Interviewer: The target is a DUF1857 family protein from Streptomyces, with this sequence: MTTLSWTVPMYLPETPSGIQVNNEELWHAMVHKAQDPAKYVPYITGCEVLEEYADGLLREITYADGRKVSERVVYEPPTRMTFQAHNDPDVAEIVNEIGTDGDGRPTFTLRLTLTGDGQLKGQKDPEFLPHISKTFSSSLLPIVHGAINGT

The starting design is a 94-residue minibinder: KAKVELEVKDKELTVTFTDKDGKEYEAKFKGFDKDDPSGMIQPYPKGDNYTIIFFVLEIDGKPYFFVQVDLDGEEYTFIFSFKDDKFTLVYEKN

In silico complex, binder last:
């Protein structure tokens, strides 16, 4: 099973010492981003929320290359949400998780799990994992900035 | 030919990128733990014309370490395995 993960500070480098957003506010911002991701995620150009549930939503996203992918988004408040892709050949699941560092400051983790086919593709094509890495790592800063600023 | 060197000291990972002209660029990442590298705090290391990003790839329970460098719009990718406190380059796009 092939998993990529990134953990970054969930506060801006320019932010004055002692200013923090509490986890409830960060969680609310993450829910908003799940509903309207195109403003935060560079490789997403569109999103339609198809259905809302008590514990999440079903959405259809449009990637910059025109592909449409259905995702079941499951909330585990106050820190974790899981994006389960239904028709993506390469990506099975993405997790967004709010955590804490050794000083008690908030962190953001993006964890991506490949499908069985995605794992095989990564073993056979030397450009595949670098490409996936570049695509998803490009979203880290925009996600953190969007969550902190509440937009 | 550009290169990347990795060094861990006191749970701090230092990434040194050397461009084809021999100029060095450095990024430091605190909280390195070989048993849980995804918890490492990534500062936003950058200069006016470069960015160095580090992250973890896991294949069948084994960690690999990706280093991506953008220098003046040129993109570089390096992947290392880690064993016995030593990083070994296993992939490079230069």
């Amino acid at each position: 099973m092939t998993t990529l993960s990134w953990t970054v500070p969930m506060y801006l480098p320019e932010t004055p010492s002692g200013i923090q957003v509490n986890n409830e506010e960060l969680w609310h911002a993450m829910v908003h981003k799940a509903q309207d991701p195109a403003k935060y995620v560079p490789y997403i150009t569109g999103c339609e929320v198809l259905e809302e549930y008590a514990d999440g939503l079903l959405r259809e996203i449009t990637y910059a290359d025109g592909r449409k992918v259905s995702e079941r988004v499951v909330y585990e408040p106050p820190t974790r949400m899981t994006f389960q892709a239904h028709n993506d050949p390469d990506v099975a699941e993405i997790v967004n998780e709010i955590g804490t560092d050794g000083d008690g400051r908030p962190t953001f983790t993006l964890r991506l799990t490949l499908t069985g086919d995605g794992q095989l593709k990564g073993q056979k094509d030397p450009e595949f994992l670098p490409h996936i890495s570049k695509t998803f790592s490009s979203s880290l800063l925009p996600i953190v900035h969007g969550a902190i600023n509440g937009t | 030919k550009a290169k990347v060197e990795l060094e861990v000291k006191d749970k701090e990972l230092t990434v040194t990128f050397t461009d084809k002209d021999g100029k060095e660029y450095e990024a430091k990442f605190k909280g390195f733990d070989k048993d849980d590298p995804s918890g490492m705090i990534q500062p936003y290391p950058k200069g006016d014309n470069y960015t160095i990003i580090f992250f973890v790839l896991e294949i069948d329970g084994k960690p690999y370490f990706f280093v991506q460098v953008d220098l003046d719009g040129e993109e570089y990718t390096f992947i290392f395995s880690f064993k016995d406190d030593k990083f070994t380059l296993v992939y490079e796009k230069n």

Where does it sit?

Designer: Along a target strand and the neighbouring helical surface. Binder strand 4 and the following loop pair with the target's backbone at M1, T3 and S5. Another binder loop lies over target V8 and P9, while strands 5 to 7 face the region around target P130 and S133. All the structures and binding effects we discuss are computed, and none is measured.

Interviewer: Is the binder's G39K variant going to bind the target worse?

Designer: No, it is predicted to bind better, so G39K carries forward. Glycine and lysine at this loop position both only graze target T7. Elsewhere, binder Q68 gains a hydrogen bond to the backbone of target P130, so the benefit may be indirect.

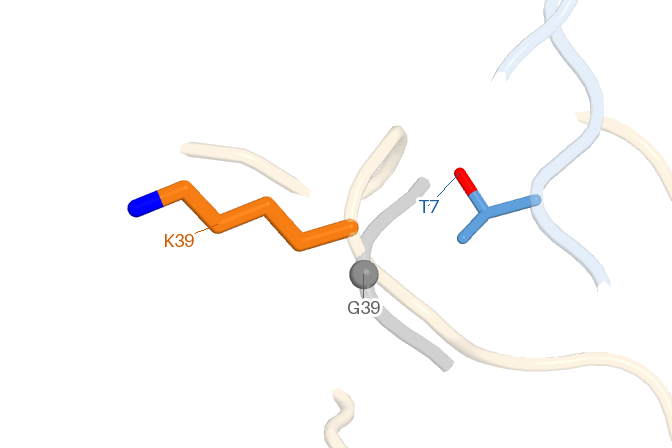
G39K beside target T7, with the old side chain gray, the new one orange and target residues blue. Here and below, any dashes link polar atoms that lie close in one sampled model; the text follows the consensus of the predictions, so the two can differ.

Interviewer: I'm tempted to drop I41K from the panel. Would that mean missing a better binder?

Designer: No, drop it; predicted binding declines. This loop isoleucine rests against target V8, P9, D101 and T107, whereas lysine keeps only D101. A positive charge near that aspartate apparently cannot make up for the lost nonpolar packing.

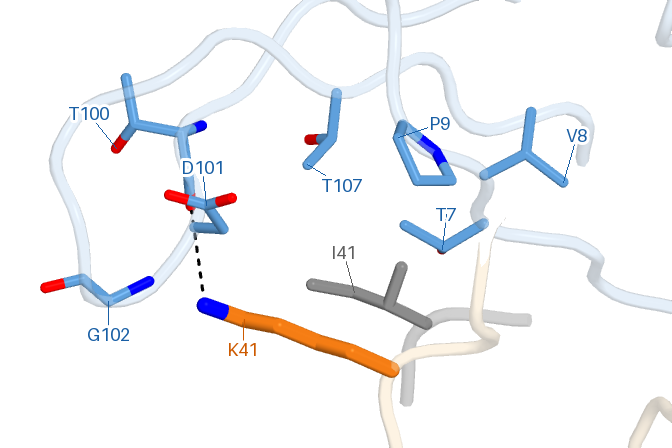
I41K with target residues including V8, P9, D101 and T107.

Interviewer: With I59L, is binding tightened or loosened?

Designer: Loosened, by the look of the prediction, so isoleucine stays. On strand 4, it brushes target M1, T2 and Q119. Leucine packs against Q119, and binder L57 picks up target T2, but these added contacts don't explain the decline.

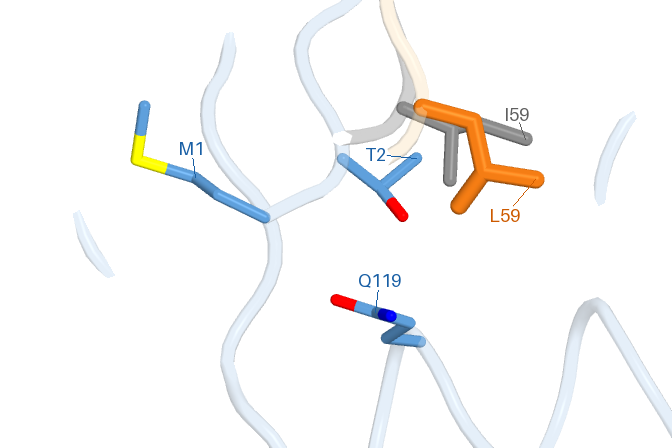
I59L with target M1, T2 and Q119.

Interviewer: After Y44L, does the binder hold the target more or less avidly?

Designer: Apparently neither; modelled binding looks unchanged, and tyrosine stays. From its loop, it touches target P9, P13 and L141 and hydrogen-bonds to the backbone of Y11. Leucine meets target V8, L141 and V144, so one set of hydrophobic contacts may stand in for another.

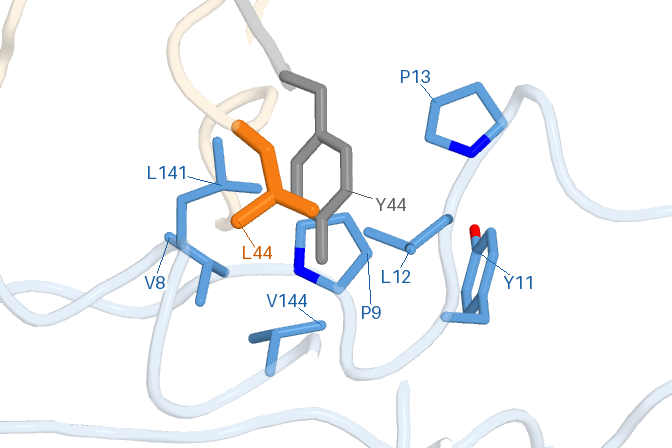
Y44L with target residues including V8, P9, P13, L141 and V144.

Interviewer: Will the E58I variant bind worse?

Designer: No, about equally in the prediction, so it isn't adopted. Both residues link strand 4 to target T3 by a hydrogen bond between backbones, which needs no help from the glutamate's charge.

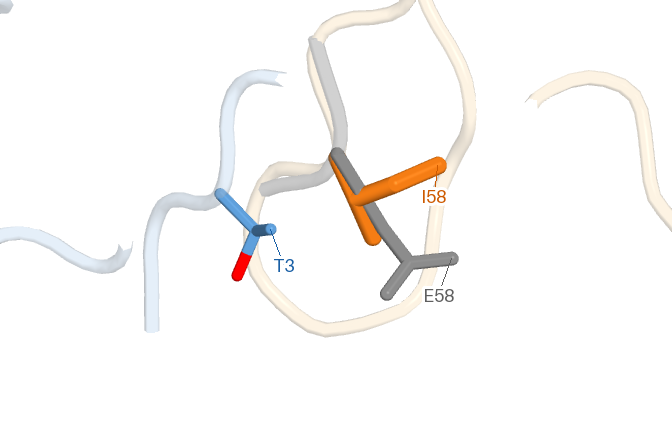
E58I beside target T3.

Interviewer: If I leave out Q68T, am I missing a better binder?

Designer: No, leave it out; binding is expected to weaken. Glutamine reaches from strand 5 to hydrogen-bond with target S133 and the backbone of P130. Threonine only skims S133. It is polar too, but probably too short to bridge the gap to the helix.

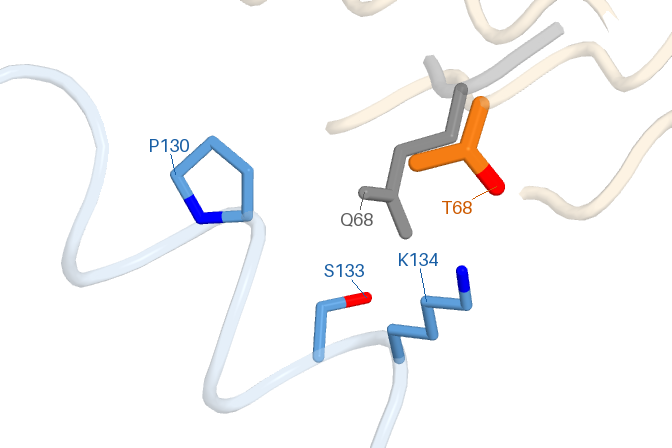
Q68T with target P130, S133 and K134.

Interviewer: Does L57K tighten binding or loosen it?

Designer: It loosens predicted binding greatly, and is set aside. Leucine on strand 4 nestles against target L4 and L129. With lysine, the binder cannot be placed reliably, so there are no new contacts to trust. Burying a charge between two leucines is the likely problem.

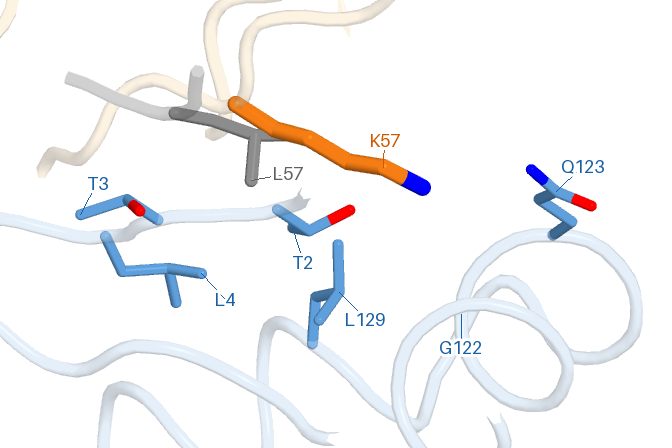
L57K with target residues including L4 and L129.

Interviewer: Does the V56N variant bind more or less avidly?

Designer: Neither, as computed, so valine remains. Asparagine preserves the main-chain hydrogen bond from strand 4 to target S5. That pairing seems to matter more here than whether the side chain is polar.

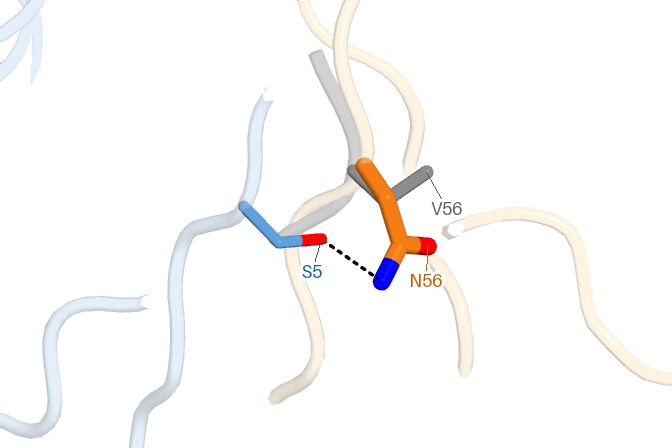
V56N beside target S5.

Interviewer: Is F54V going to make binding worse?

Designer: No, modelled binding improves, and F54V joins G39K in the best design so far. Phenylalanine on strand 4 hardly reaches target W6, and valine has no consistent target contact. Binder Y44 gains a hydrogen bond to target H145, while binder Q68 loses its bond to target P130. The smaller residue may let the binder settle differently, though the contacts leave the cause open.

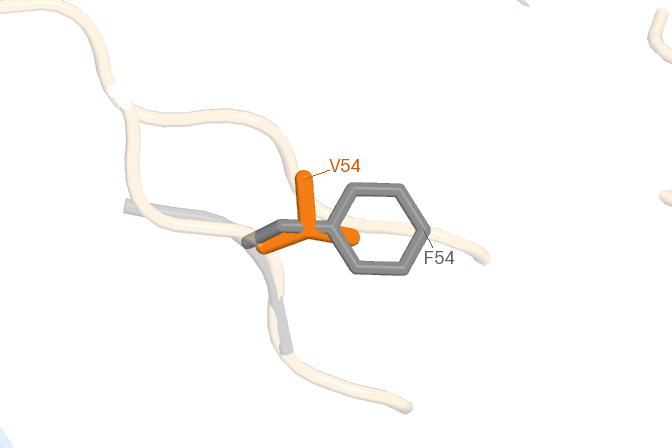
F54V, with no target residue near enough to be drawn.

Interviewer: Would dropping Q42I cost me a better binder?

Designer: No, its predicted binding is about the same, so glutamine stays. Both loop residues form a backbone hydrogen bond with target T7. Packing shifts from target V8 to W6, and binder Y44 loses its bond to target H145, with no evident net cost.

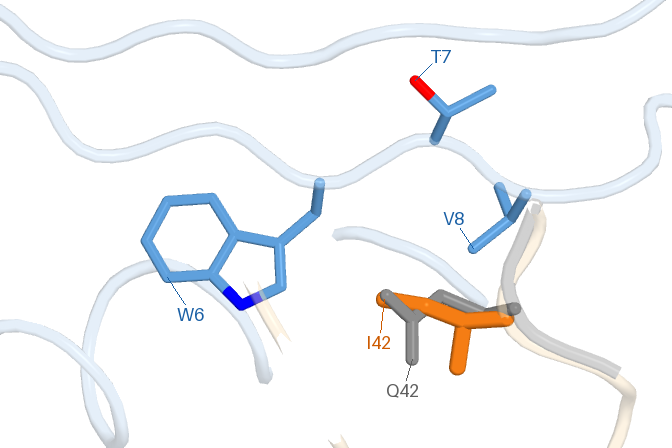
Q42I with target W6, T7 and V8.

Interviewer: With K93E, is the grip tighter or looser?

Designer: Seemingly neither, going by the prediction, and lysine is retained. On strand 7, it forms a salt bridge with target E127, whereas glutamate puts two negative charges close together. Binder Y44 also gains contact with target L12. Perhaps water screens the charges, but the contacts alone don't explain this tolerance.

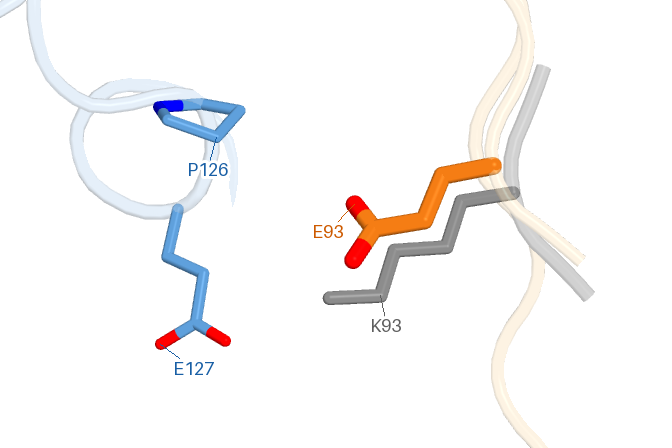
K93E with target P126 and E127.

Interviewer: After M40Y, is binding more or less avid?

Designer: Far less avid, as modelled, so methionine stays. Either loop residue scarcely meets target T7. Binder Q68 regains its bond to target P130 and binder Y44 loses its bond to target H145, which hardly accounts for so large a drop. The rigid ring might disturb the loop itself.

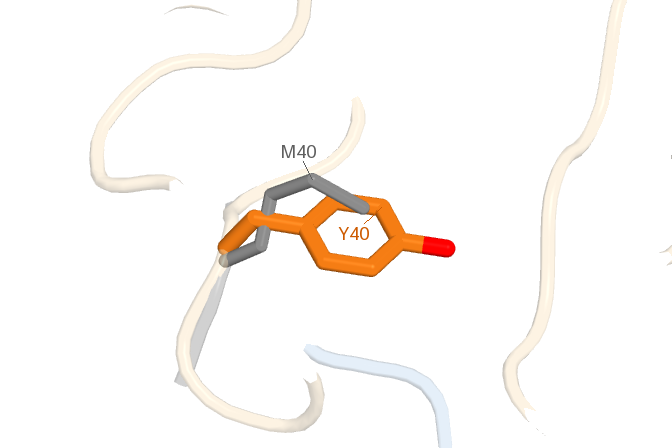
M40Y, with no target residue close enough to appear.

Interviewer: Is the Y44P variant going to bind worse?

Designer: Yes, far worse by prediction, and it is discarded. Tyrosine now lies against target P9, P13, L141 and H145, hydrogen-bonding to the last. Proline keeps only P9 and P13, although binder Q68 recovers its bond to target P130. Since leucine is tolerated here and reaches L141, the trouble may be lost hydrophobic reach or proline's constraint on the backbone.

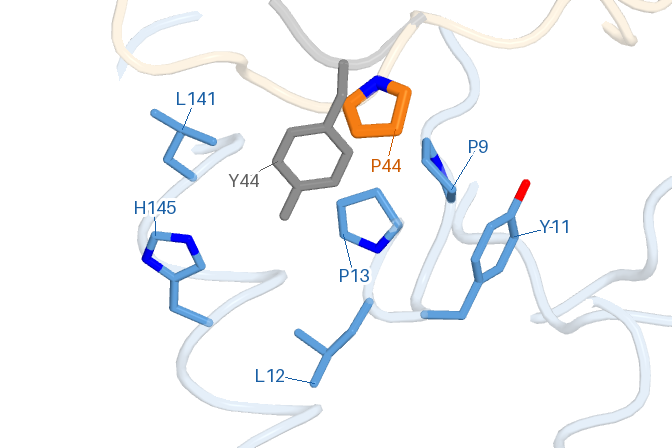
Y44P with target residues including P9, P13, L141 and H145.

Interviewer: Suppose I take L57F off the panel. Do I lose a better binder?

Designer: No, take it off; computed binding falls steeply. Phenylalanine touches target L4 and L129 just as leucine does, and binder F66, T77 and Y91 even gain contacts with the target helix. None of that explains the loss, though the larger, flatter side chain may fit poorly.

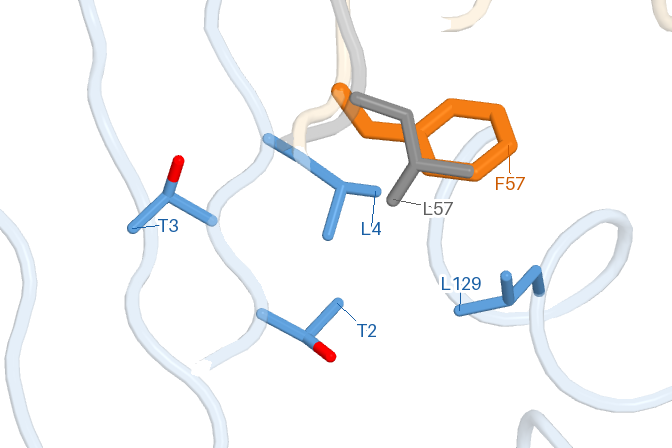
L57F with target T2, T3, L4 and L129.

Interviewer: Is binding tightened or loosened by F55A?

Designer: Tightened, the prediction suggests, so the best design so far now includes F55A. Phenylalanine on strand 4 contacts target L4, W6 and S133, while alanine keeps only W6. However, binder F66 gains packing against target S133, and binder Q68 and Y91 gain hydrogen bonds to the backbone at target P130 and P126, respectively. Removing bulk plausibly lets the sheet sit better against the helix.

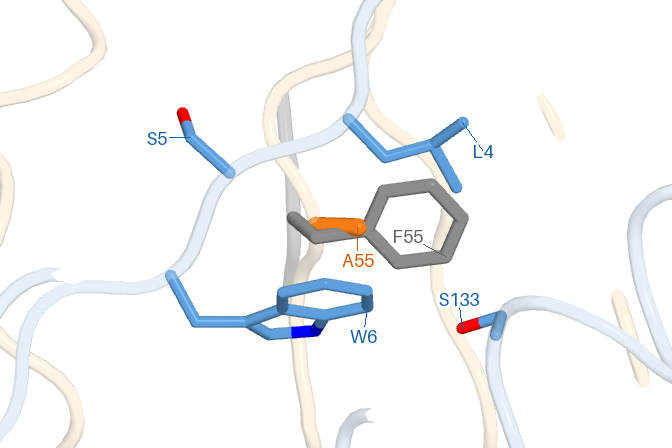
F55A with target L4, S5, W6 and S133.

Interviewer: With Q42P, does the binder bind more or less avidly?

Designer: Less avidly, it seems from the model, so this mutation is left behind. Proline touches target V8 and P9 but loses glutamine's backbone bond with T7, presumably because it has no amide hydrogen to donate. Binder I41 also loses contact with target V8, and binder E75 its packing against target K134.

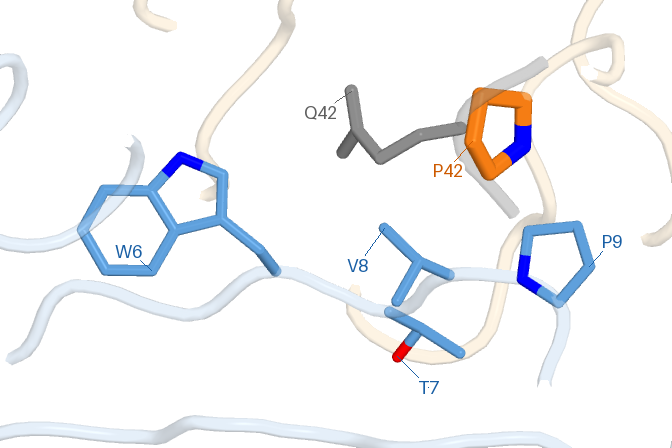
Q42P with target W6, T7, V8 and P9.

Interviewer: Will the V56H variant bind the target worse?

Designer: No, it is expected to bind about equally, and valine is kept. Like valine and asparagine, histidine maintains the backbone bond to target S5, again suggesting that this side chain matters little.

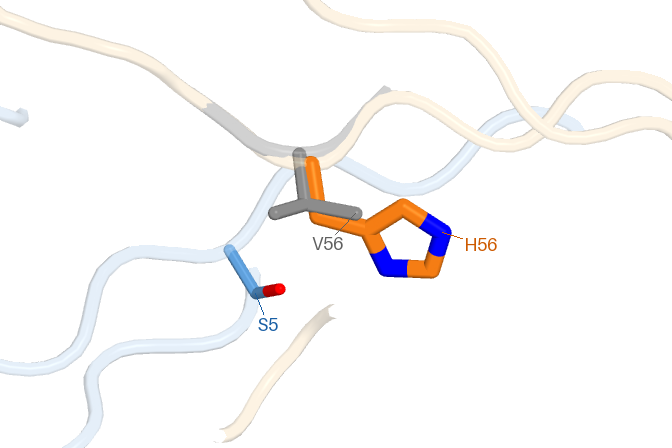
V56H beside target S5.

Interviewer: Which design comes out best overall?

Designer: G39K/F54V/F55A, which has a confidently modelled interface and is predicted to bind far better than the start. Its sequence is: KAKVELEVKDKELTVTFTDKDGKEYEAKFKGFDKDDPSKMIQPYPKGDNYTIIVAVLEIDGKPYFFVQVDLDGEEYTFIFSFKDDKFTLVYEKN

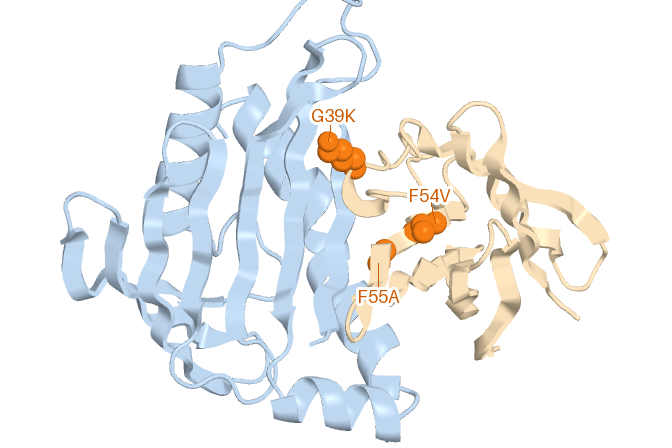
The whole final complex, with the target pale blue, the binder pale orange and the G39K/F54V/F55A side chains as orange spheres.

Interviewer: So what does this target want from a binder?

Designer: The predictions favor backbone pairing, with binder Q42, V56, E58 and D60 meeting target T7, S5, T3 and M1, respectively. Side chains can vary at binder positions 42, 56 and 58, but proline at 42 is best avoided.

Around that pairing, they favor well-fitted hydrophobic groups: binder I41 against target V8 and P9, tyrosine or leucine rather than proline at 44, and leucine at 57 against target L4. Lysine is disfavored at 41 and 57, as is phenylalanine at 57.

Facing the helix, they favor a polar side chain with glutamine's reach at binder position 68, alongside the packing of binder F66. The salt bridge from binder K93 appears dispensable. Valine at 54 and alanine at 55 each beat phenylalanine, so more bulk need not mean a better fit. Even binder positions with little target contact count: the predictions prefer lysine to glycine at 39, methionine to tyrosine at 40, and isoleucine to leucine at 59.